# Substitutions in a nanobody against a ParE toxin

The starting design was a 118-residue nanobody (VHH) modelled against the ParE toxin of a type II ParDE toxin-antitoxin system from Actinomyces. All structures and binding outcomes here were computed, and none was measured.

Target sequence: MRSYVVRYLPRAQQELADAGLSVLEVSGDVDSAVRTVRHIVTVINSLSTMPSRHRVYTPSRSLSREYRYVRADQHLAFYWVDDESATVTVVRIIHVRADISRHLE

Starting nanobody: QVKLEESGGGLVQAGGSLRLSCAASGRTSGILLMGWFRQTPGKERELVAAIILDDGKTHYADSVKGRFTISRDNAKSTVYLQMNSLKPEDTAVYYCAALDRFRPSAYWGPGTQVTVSS

Co-folded model of the target and the binder:
Amino acid sequence: MRSYVVRYLPRAQQELADAGLSVLEVSGDVDSAVRTVRHIVTVINSLSTMPSRHRVYTPSRSLSREYRYVRADQHLAFYWVDDESATVTVVRIIHVRADISRHLE
Amino acid sequence: QVKLEESGGGLVQAGGSLRLSCAASGRTSGILLMGWFRQTPGKERELVAAIILDDGKTHYADSVKGRFTISRDNAKSTVYLQMNSLKPEDTAVYYCAALDRFRPSAYWGPGTQVTVSS
């Protein structure tokens, strides 16, 4: 089974932290914040194998790159797959209620 | 793999100030945010303030807004809580916590006592 290196762009790392802080702000409960972050990270780590199994994001407007995405509860992780380098790059982590078209390029 | 250690607690008169520090050591690269919690005997731990290490975004409990400031020094892997205009109600054990992307529970420090006398 081919294994991919999973890496995050700085914006995705920030958005992961934002997800945790948002839960903490609403609940005051650090354990709830940890569970949210851990769930997102667990789903993203699964991309180390067969990362092209998830849907390609097909927007109404043209984007500069092909994005694939996976859902982790209330968030979507958008990523690129580079088969030549065996690398998955997580580009964005966006809440499902956000306007996705405004966050991707 | 991460150890947190608080310092800077002590006795202070009402209206005074204290600065707490929390130094993180070990494998700190996975820490996304850090925060301060406080607890009095017989009560549950409550959030005081939190900060995202990467961009410095903060959140404060309503009871401390305008009086407390959380900040970070990423080069030292340390966060600070500047506590001004202290009140007897601020008396508690203050705990540092860190949310790490790889751990299923938060890291906690052992706590530091803050006592505010009238």

Numbering is sequential along each chain and follows no antibody scheme. The nanobody lay across a mostly helical face of the toxin. Its CDR1 residues Leu32 and Leu33 covered target Leu16, Ala17, Gly20, Leu21 and Val37. CDR2 ran along target Gln14, Ala17, Asp18, Leu21 and Glu25, while CDR3 met the stretch from Val30 to Arg38. From the framework, Phe37 and Trp108 rested on target Val30, and Leu47 on target Leu24.

Each trial was compared with the parent sequence, meaning the best design up to that point.

## Trial 1: p.Arg101Thr/p.Pro104Asp

In CDR3, Arg101 lightly brushed target Tyr8, Gln13, Leu16, Val37 and Val41, and Pro104 packed against target Arg38. Predicted affinity decreased sharply, and no reliable pose emerged. Losing arginine's reach or proline's rigidity could have been responsible.

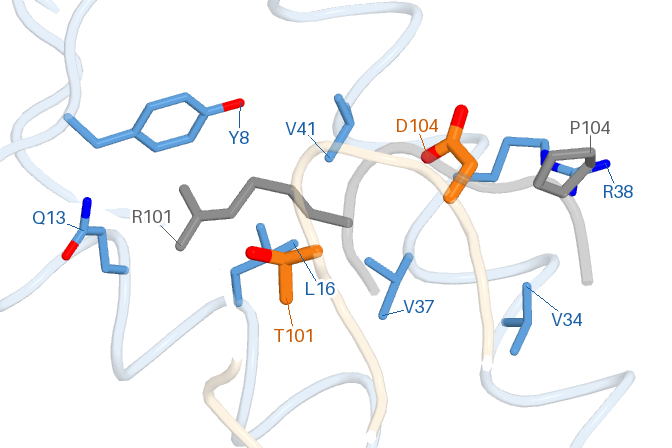
The p.Arg101Thr/p.Pro104Asp sites, with old side chains in gray, new ones in orange and target residues, including Tyr8, Gln13 and Arg38, in blue. Only one of the repeated predictions is pictured each time, with dashes for its possible hydrogen bonds; a bond that most other predictions lack is treated as absent in the text.

## Trial 2: p.Ser105Met

Ser105 in CDR3 only grazed target Val34. The variant was expected to be a weaker binder. Methionine made little contact itself, and although Pro104 gained packing and a backbone hydrogen bond, Asp55 lost its hydrogen bond to target Gln14. Leu99 and Ala106 lost packing too, suggesting an unfavorable shift across the interface.

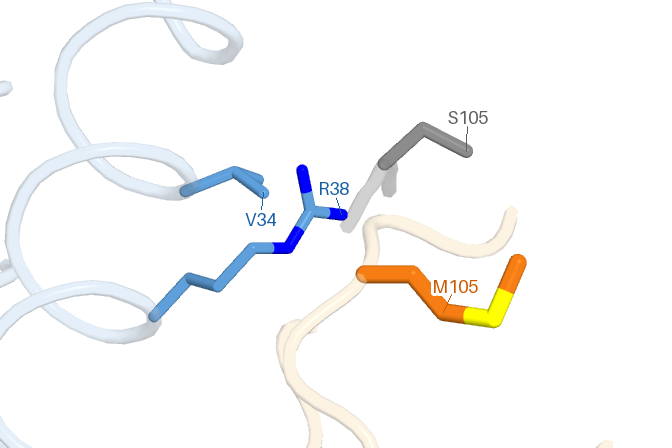
The p.Ser105Met substitution with target Val34 and Arg38.

## Trial 3: p.Ala50Tyr/p.His59Tyr/p.Ser105Val

In CDR2, Ala50 sat at the edge of target Leu21 and Leu24, and His59 lay against target Glu25; Ser105 skimmed target Val34. By the model, this variant was far less likely to bind, and it could not be placed with confidence. A tyrosine may not fit where alanine sat, though that substitution was not tested alone.

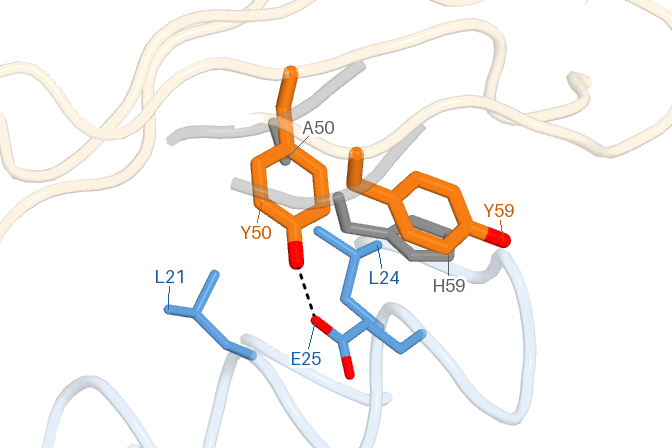
The p.Ala50Tyr/p.His59Tyr sites with target Leu21, Leu24 and Glu25.

## Trial 4: p.Leu32Ser/p.Ala106Gly

Leu32 packed against target Leu16, Ala17 and Val37, and CDR3's Ala106 against target Val30. The modelled interaction got much weaker, leaving no dependable pose. Both substitutions removed nonpolar surface facing hydrophobic target residues, a plausible cause.

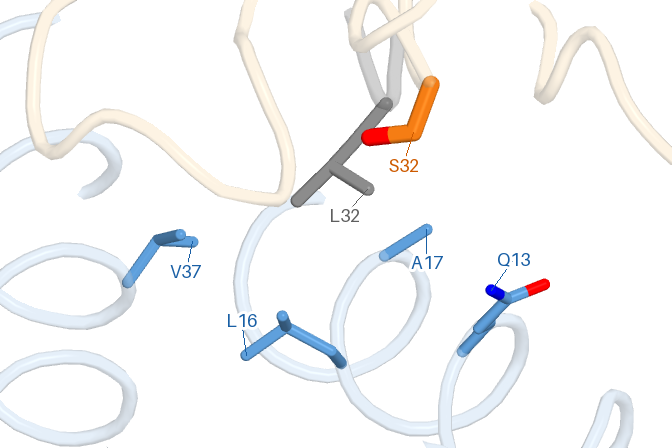
The p.Leu32Ser substitution with target Gln13, Leu16, Ala17 and Val37.

## Trial 5: p.Leu99Met

Leu99 in CDR3 rested on target Ala33, Val34 and Val37. Predicted affinity was essentially unchanged. Methionine covered the same residues, so this patch apparently accepted another nonpolar side chain of similar size.

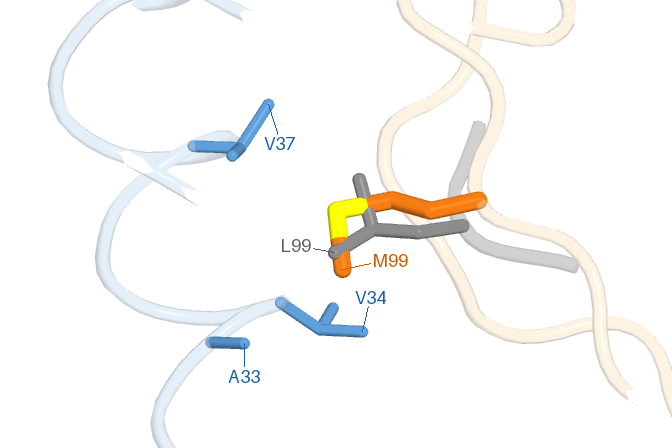
The p.Leu99Met substitution with target Ala33, Val34 and Val37.

## Trial 6: p.Lys57Arg/p.Leu99Ile

Lys57 in CDR2 leaned on target Leu21, while Leu99 covered target Ala33, Val34 and Val37. The pair was expected to give a stronger binder, and both substitutions entered the parent sequence.

Arg57 formed a salt bridge with target Asp18, and Ile99 packed on target Val30 and Val34, while Ala106 eased away from Val30. Arginine's broad, charged tip suits a carboxylate, making the salt bridge an attractive explanation, but this trial did not separate the two substitutions.

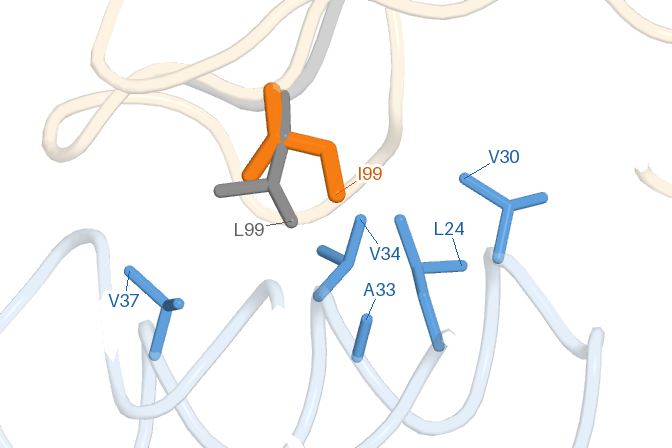
The p.Leu99Ile substitution with target residues including Val30, Ala33, Val34 and Val37.

## Trial 7: p.Asp54Ser/p.Ile99Leu/p.Arg101Met

Asp54 in CDR2 scarcely reached target Gln13 and Gln14, and Ile99 sat on target Val30 and Val34. Arg101 now packed on target Tyr8 and Leu16, with a hydrogen bond to Gln13 and a backbone hydrogen bond to Arg38.

The modelled interaction held about steady. Ser54 stayed peripheral, Leu99 recovered its earlier contacts, and Met101 kept the packing and backbone bond without hydrogen bonding to target Gln13. Tolerance of leucine hinted that Arg57 had mattered more in the previous trial.

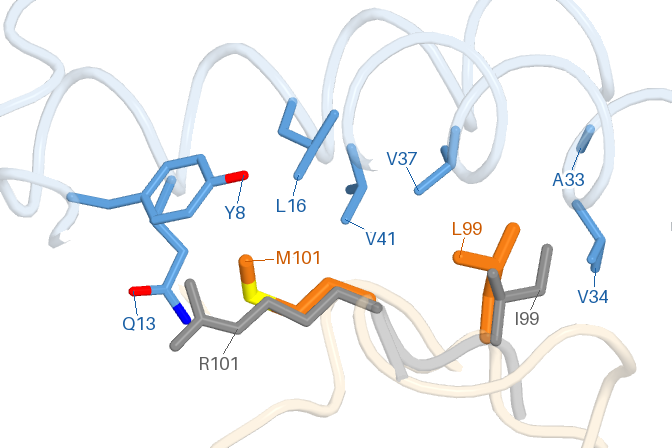
The p.Ile99Leu/p.Arg101Met sites with target residues including Tyr8, Leu16, Val34 and Val37.

## Trial 8: p.Leu32Trp/p.Ile99Val/p.Arg103Ala

Leu32 contacted target Leu16, Ala17 and Val37, Ile99 contacted target Val30 and Val34, and CDR3's Arg103 was only loosely near target Val34 and Arg38. Predicted affinity decreased steeply.

Trp32 gave up target Leu16 for Gly20, Val99 retained only Val34, and Ala103 remained marginal. Contacts gained elsewhere, including a hydrogen bond from His59 to target Glu25, did not compensate. An oversized ring at 32, reduced coverage at 99, or both may have spoiled the fit.

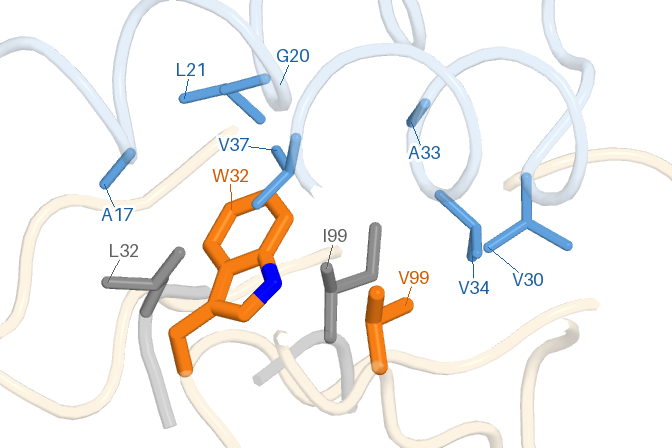
The p.Leu32Trp/p.Ile99Val sites with target residues including Ala17, Gly20, Val34 and Val37.

## Trial 9: p.Phe102Asn/p.Ala106Val

In CDR3, Phe102 had slight contact with target Arg38, and Ala106 with target Val30 and Val34. The model made this variant less likely to bind. Asn102 stayed on the fringe while Val106 packed on both valines, so the contacts did not explain the decline.

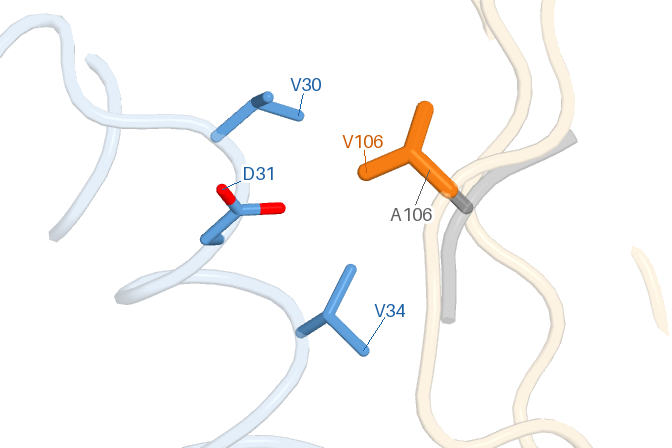
The p.Ala106Val substitution with target Val30, Asp31 and Val34.

## Trial 10: p.Ile52Met

Ile52 in CDR2 nestled against target Ala17, Asp18 and Leu21. This single substitution was expected to make a much weaker binder. Methionine touched the same residues, so the contact pattern offered no explanation. Isoleucine's compact, beta-branched shape may fit the helix or support the loop better than a flexible chain.

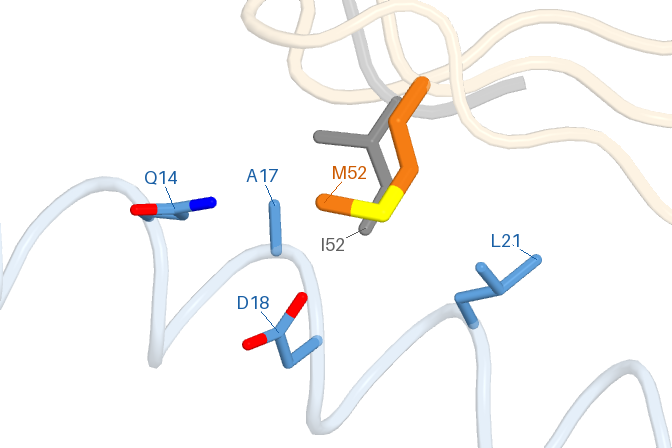
The p.Ile52Met substitution with target Gln14, Ala17, Asp18 and Leu21.

## Trial 11: p.Arg103Gly/p.Ser105Lys

Arg103 hovered near target Val34 and Arg38, and Ser105 near target Val34. Predicted affinity hardly moved. Gly103 and Lys105 were similarly peripheral, which probably explains why such different side chains were tolerated together.

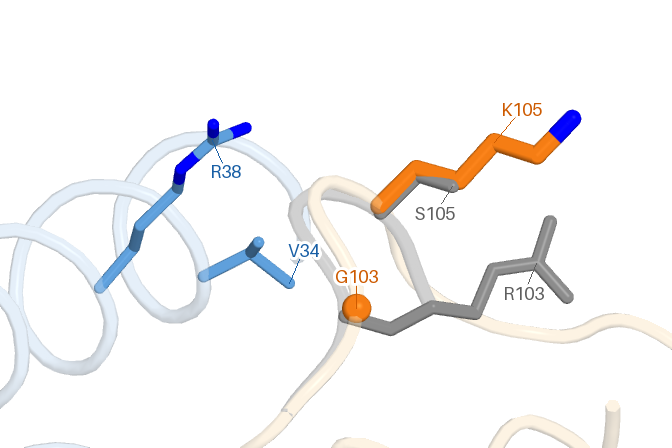
The p.Arg103Gly/p.Ser105Lys sites with target Val34 and Arg38.

## Trial 12: p.Asp54Glu/p.His59Asn/p.Arg103Tyr

His59 packed on target Glu25, whereas Asp54 only skirted target Gln13 and Gln14, and Arg103 target Val34 and Arg38. The modelled interaction got weaker. Glu54 nevertheless packed on target Gln14, Asn59 added a hydrogen bond to Glu25, and Tyr103 remained marginal. These contacts left the loss unexplained.

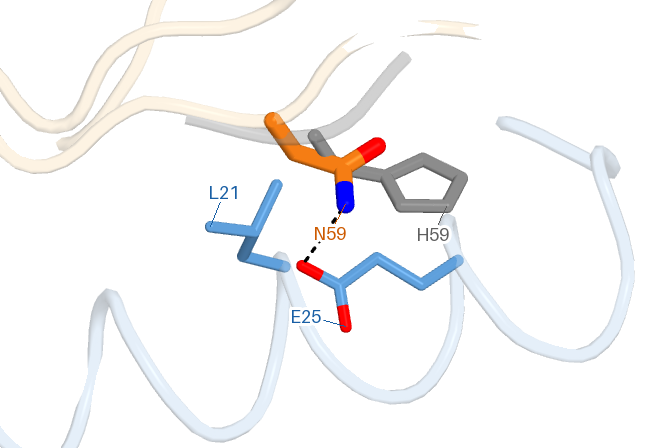
The p.His59Asn substitution with target Leu21 and Glu25.

## Trial 13: p.Leu32Ile/p.Arg101His

Leu32 lay on target Leu16, Ala17 and Val37, while Arg101 packed on target Tyr8 and Leu16 and hydrogen bonded to Gln13 and, through backbone, Arg38. By the model, binding was about as likely as before.

Ile32 kept leucine's contacts and added target Gln13. His101 packed on target Gln13 and Leu16 without arginine's hydrogen bonds, but Pro104 gained a backbone bond to Arg38 and Leu33 reached Leu24. Gains and losses may have balanced.

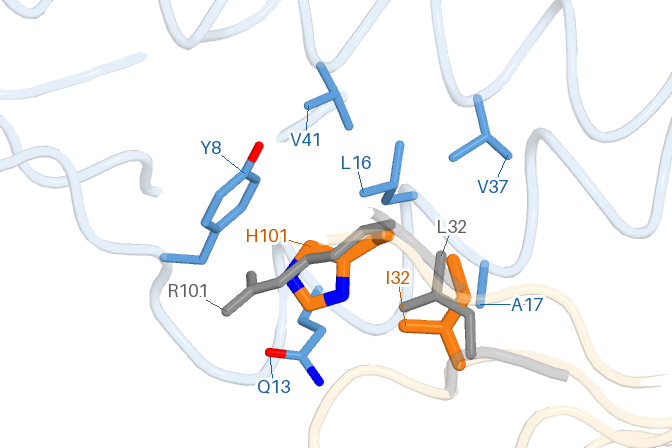
The p.Leu32Ile/p.Arg101His sites with target residues including Gln13, Leu16, Ala17 and Val37.

## Trial 14: p.Ile52Tyr/p.Arg101Tyr

Ile52 covered target Ala17, Asp18 and Leu21, and Arg101 engaged target Tyr8, Gln13, Leu16 and Arg38. Predicted affinity decreased greatly, and the model found no convincing arrangement. Given the methionine result, replacing Ile52 was a reasonable suspect, although Tyr101 could also have contributed.

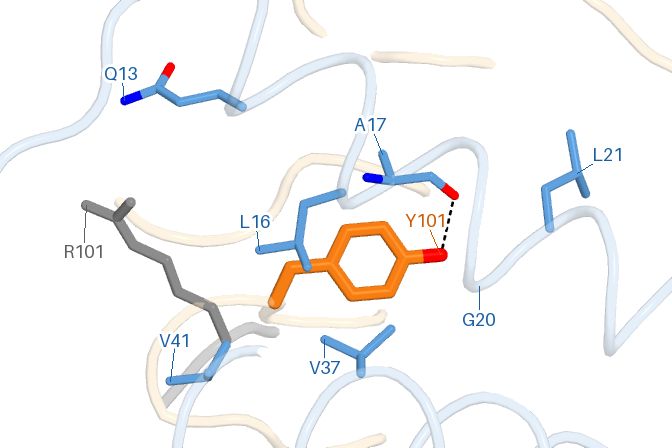
The p.Arg101Tyr substitution with target residues including Gln13, Leu16, Val37 and Val41.

## Trial 15: p.Ser105Ala

Ser105 still made only glancing contact with target Val34. With alanine, the modelled interaction got stronger, and the substitution joined the parent sequence.

Ala105 itself just brushed target Val34 and Arg38. Elsewhere, Leu32 gained packing on target Gln13, Ile99 on Val37 and Pro104 on Arg38, while Arg101 lost its backbone hydrogen bond. The benefit was probably indirect, through the seating of CDR3. Size alone was an incomplete explanation, since lysine had been tolerated alongside Gly103.

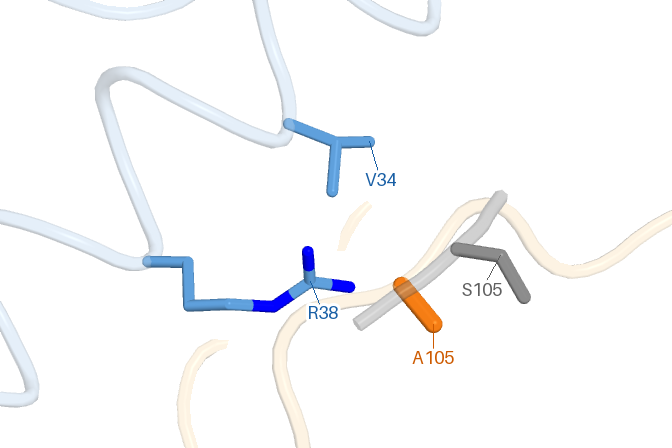
The p.Ser105Ala substitution with target Val34 and Arg38.

## Trial 16: p.Asp54Ser/p.Arg101Met

Asp54 lay at the margin of target Pro10, Gln13 and Gln14. Arg101 packed on target Tyr8, Gln13 and Leu16 and hydrogen bonded to Gln13. The variant was expected to bind about as well as the parent sequence.

Ser54 stayed marginal, Leu32 slipped off target Gln13, and Met101 preserved arginine's packing. As in trial 7, packing at 101 seemed to matter more than charge.

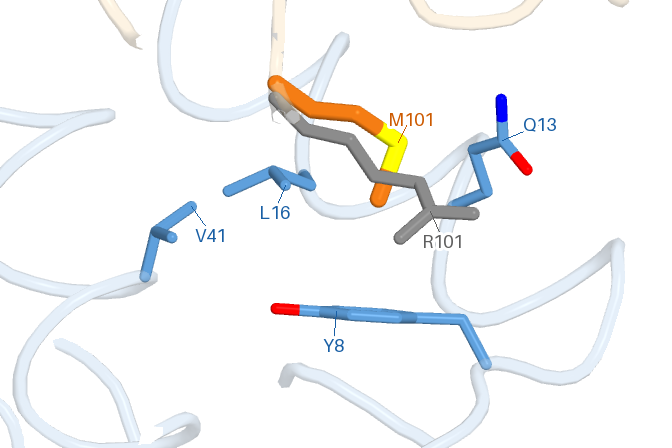
The p.Arg101Met substitution with target Tyr8, Gln13, Leu16 and Val41.

## Trial 17: p.Asp55Ser/p.Phe102Asn/p.Ala106Pro

Asp55 in CDR2 packed on and hydrogen bonded to target Gln14, but sat near the like-charged target Asp18. Phe102 had no stable contact, and Ala106 lightly touched target Val30 and Val34. Predicted affinity increased, and all three substitutions were carried into the parent sequence.

Ser55 kept the hydrogen bond without the charge, Asn102 grazed target Arg38, and Pro106 packed on both valines. Arg57 added a salt bridge to target Glu25 and packing on Leu21, and Arg101 hydrogen bonded to Tyr8, although the packing gained in trial 15 receded. Reduced repulsion and a stiffer CDR3 were both plausible causes, but neither was isolated.

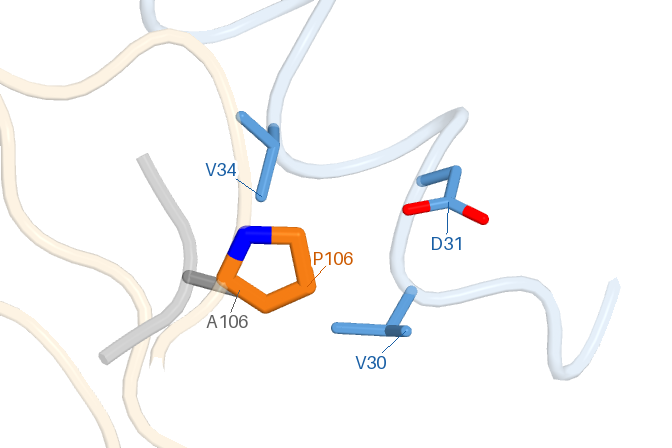
The p.Ala106Pro substitution with target Val30, Asp31 and Val34.

## Trial 18: p.Pro106Met

Pro106 sat against target Val30 and Val34. By the model, its replacement was much less likely to bind. Met106 touched the same valines, but Ile99 lost target Val30, Leu33 lost Gly20 and Leu47 lost Gly28, despite new contacts around Gln13 and Ala17. Since Val106 had also made these contacts in a variant predicted to be weaker, proline's compact shape or backbone restraint probably mattered more than contact alone.

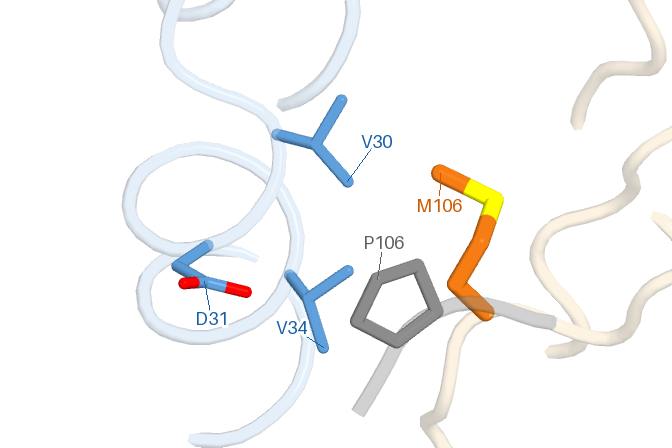
The p.Pro106Met substitution with target Val30, Asp31 and Val34.

## The resulting design

The best design came from trial 17 and carried p.Asp55Ser/p.Lys57Arg/p.Leu99Ile/p.Phe102Asn/p.Ser105Ala/p.Ala106Pro. It was expected to be a much stronger binder than the starting nanobody, and its interface was modelled with confidence.

Final nanobody: QVKLEESGGGLVQAGGSLRLSCAASGRTSGILLMGWFRQTPGKERELVAAIILDSGRTHYADSVKGRFTISRDNAKSTVYLQMNSLKPEDTAVYYCAAIDRNRPAPYWGPGTQVTVSS

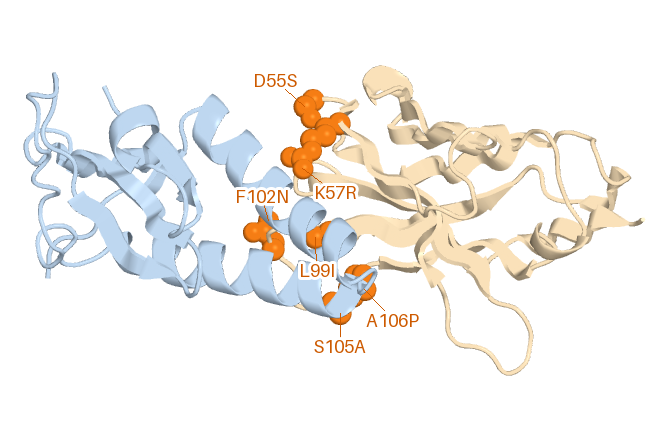
The whole final complex, with the target in pale blue, the binder in pale orange and side chains that differ from the start as orange spheres.

## What this target wants from a binder

The predictions favored closely fitted aliphatic side chains on the hydrophobic helical face: leucine or isoleucine at binder position 32, isoleucine at 52, and leucine, isoleucine or methionine at 99. Proline was preferred at 106, against target Val30 and Val34, with alanine beside it at 105. Binder Leu33, Phe37, Leu47 and Trp108 also supplied packing but were never varied.

Along the acidic edge, the best model had binder Arg57 bridging target Asp18 and Glu25, His59 against Glu25, and neutral Ser55 bonding to Gln14, though none of these was tested alone. At 101, arginine, methionine and histidine all reached target Gln13 and Leu16. Positions 54, 102 and 103 contributed little direct contact.

The predictions argued most clearly against methionine at 52, 105 or 106. Serine or tryptophan at 32, tyrosine at 50 or 52, and aspartate at 104 also deserve caution, though each appeared only in combinations. Added contacts often failed to raise predicted affinity, so the model appeared to favor side-chain shape and charge matching over extra bulk.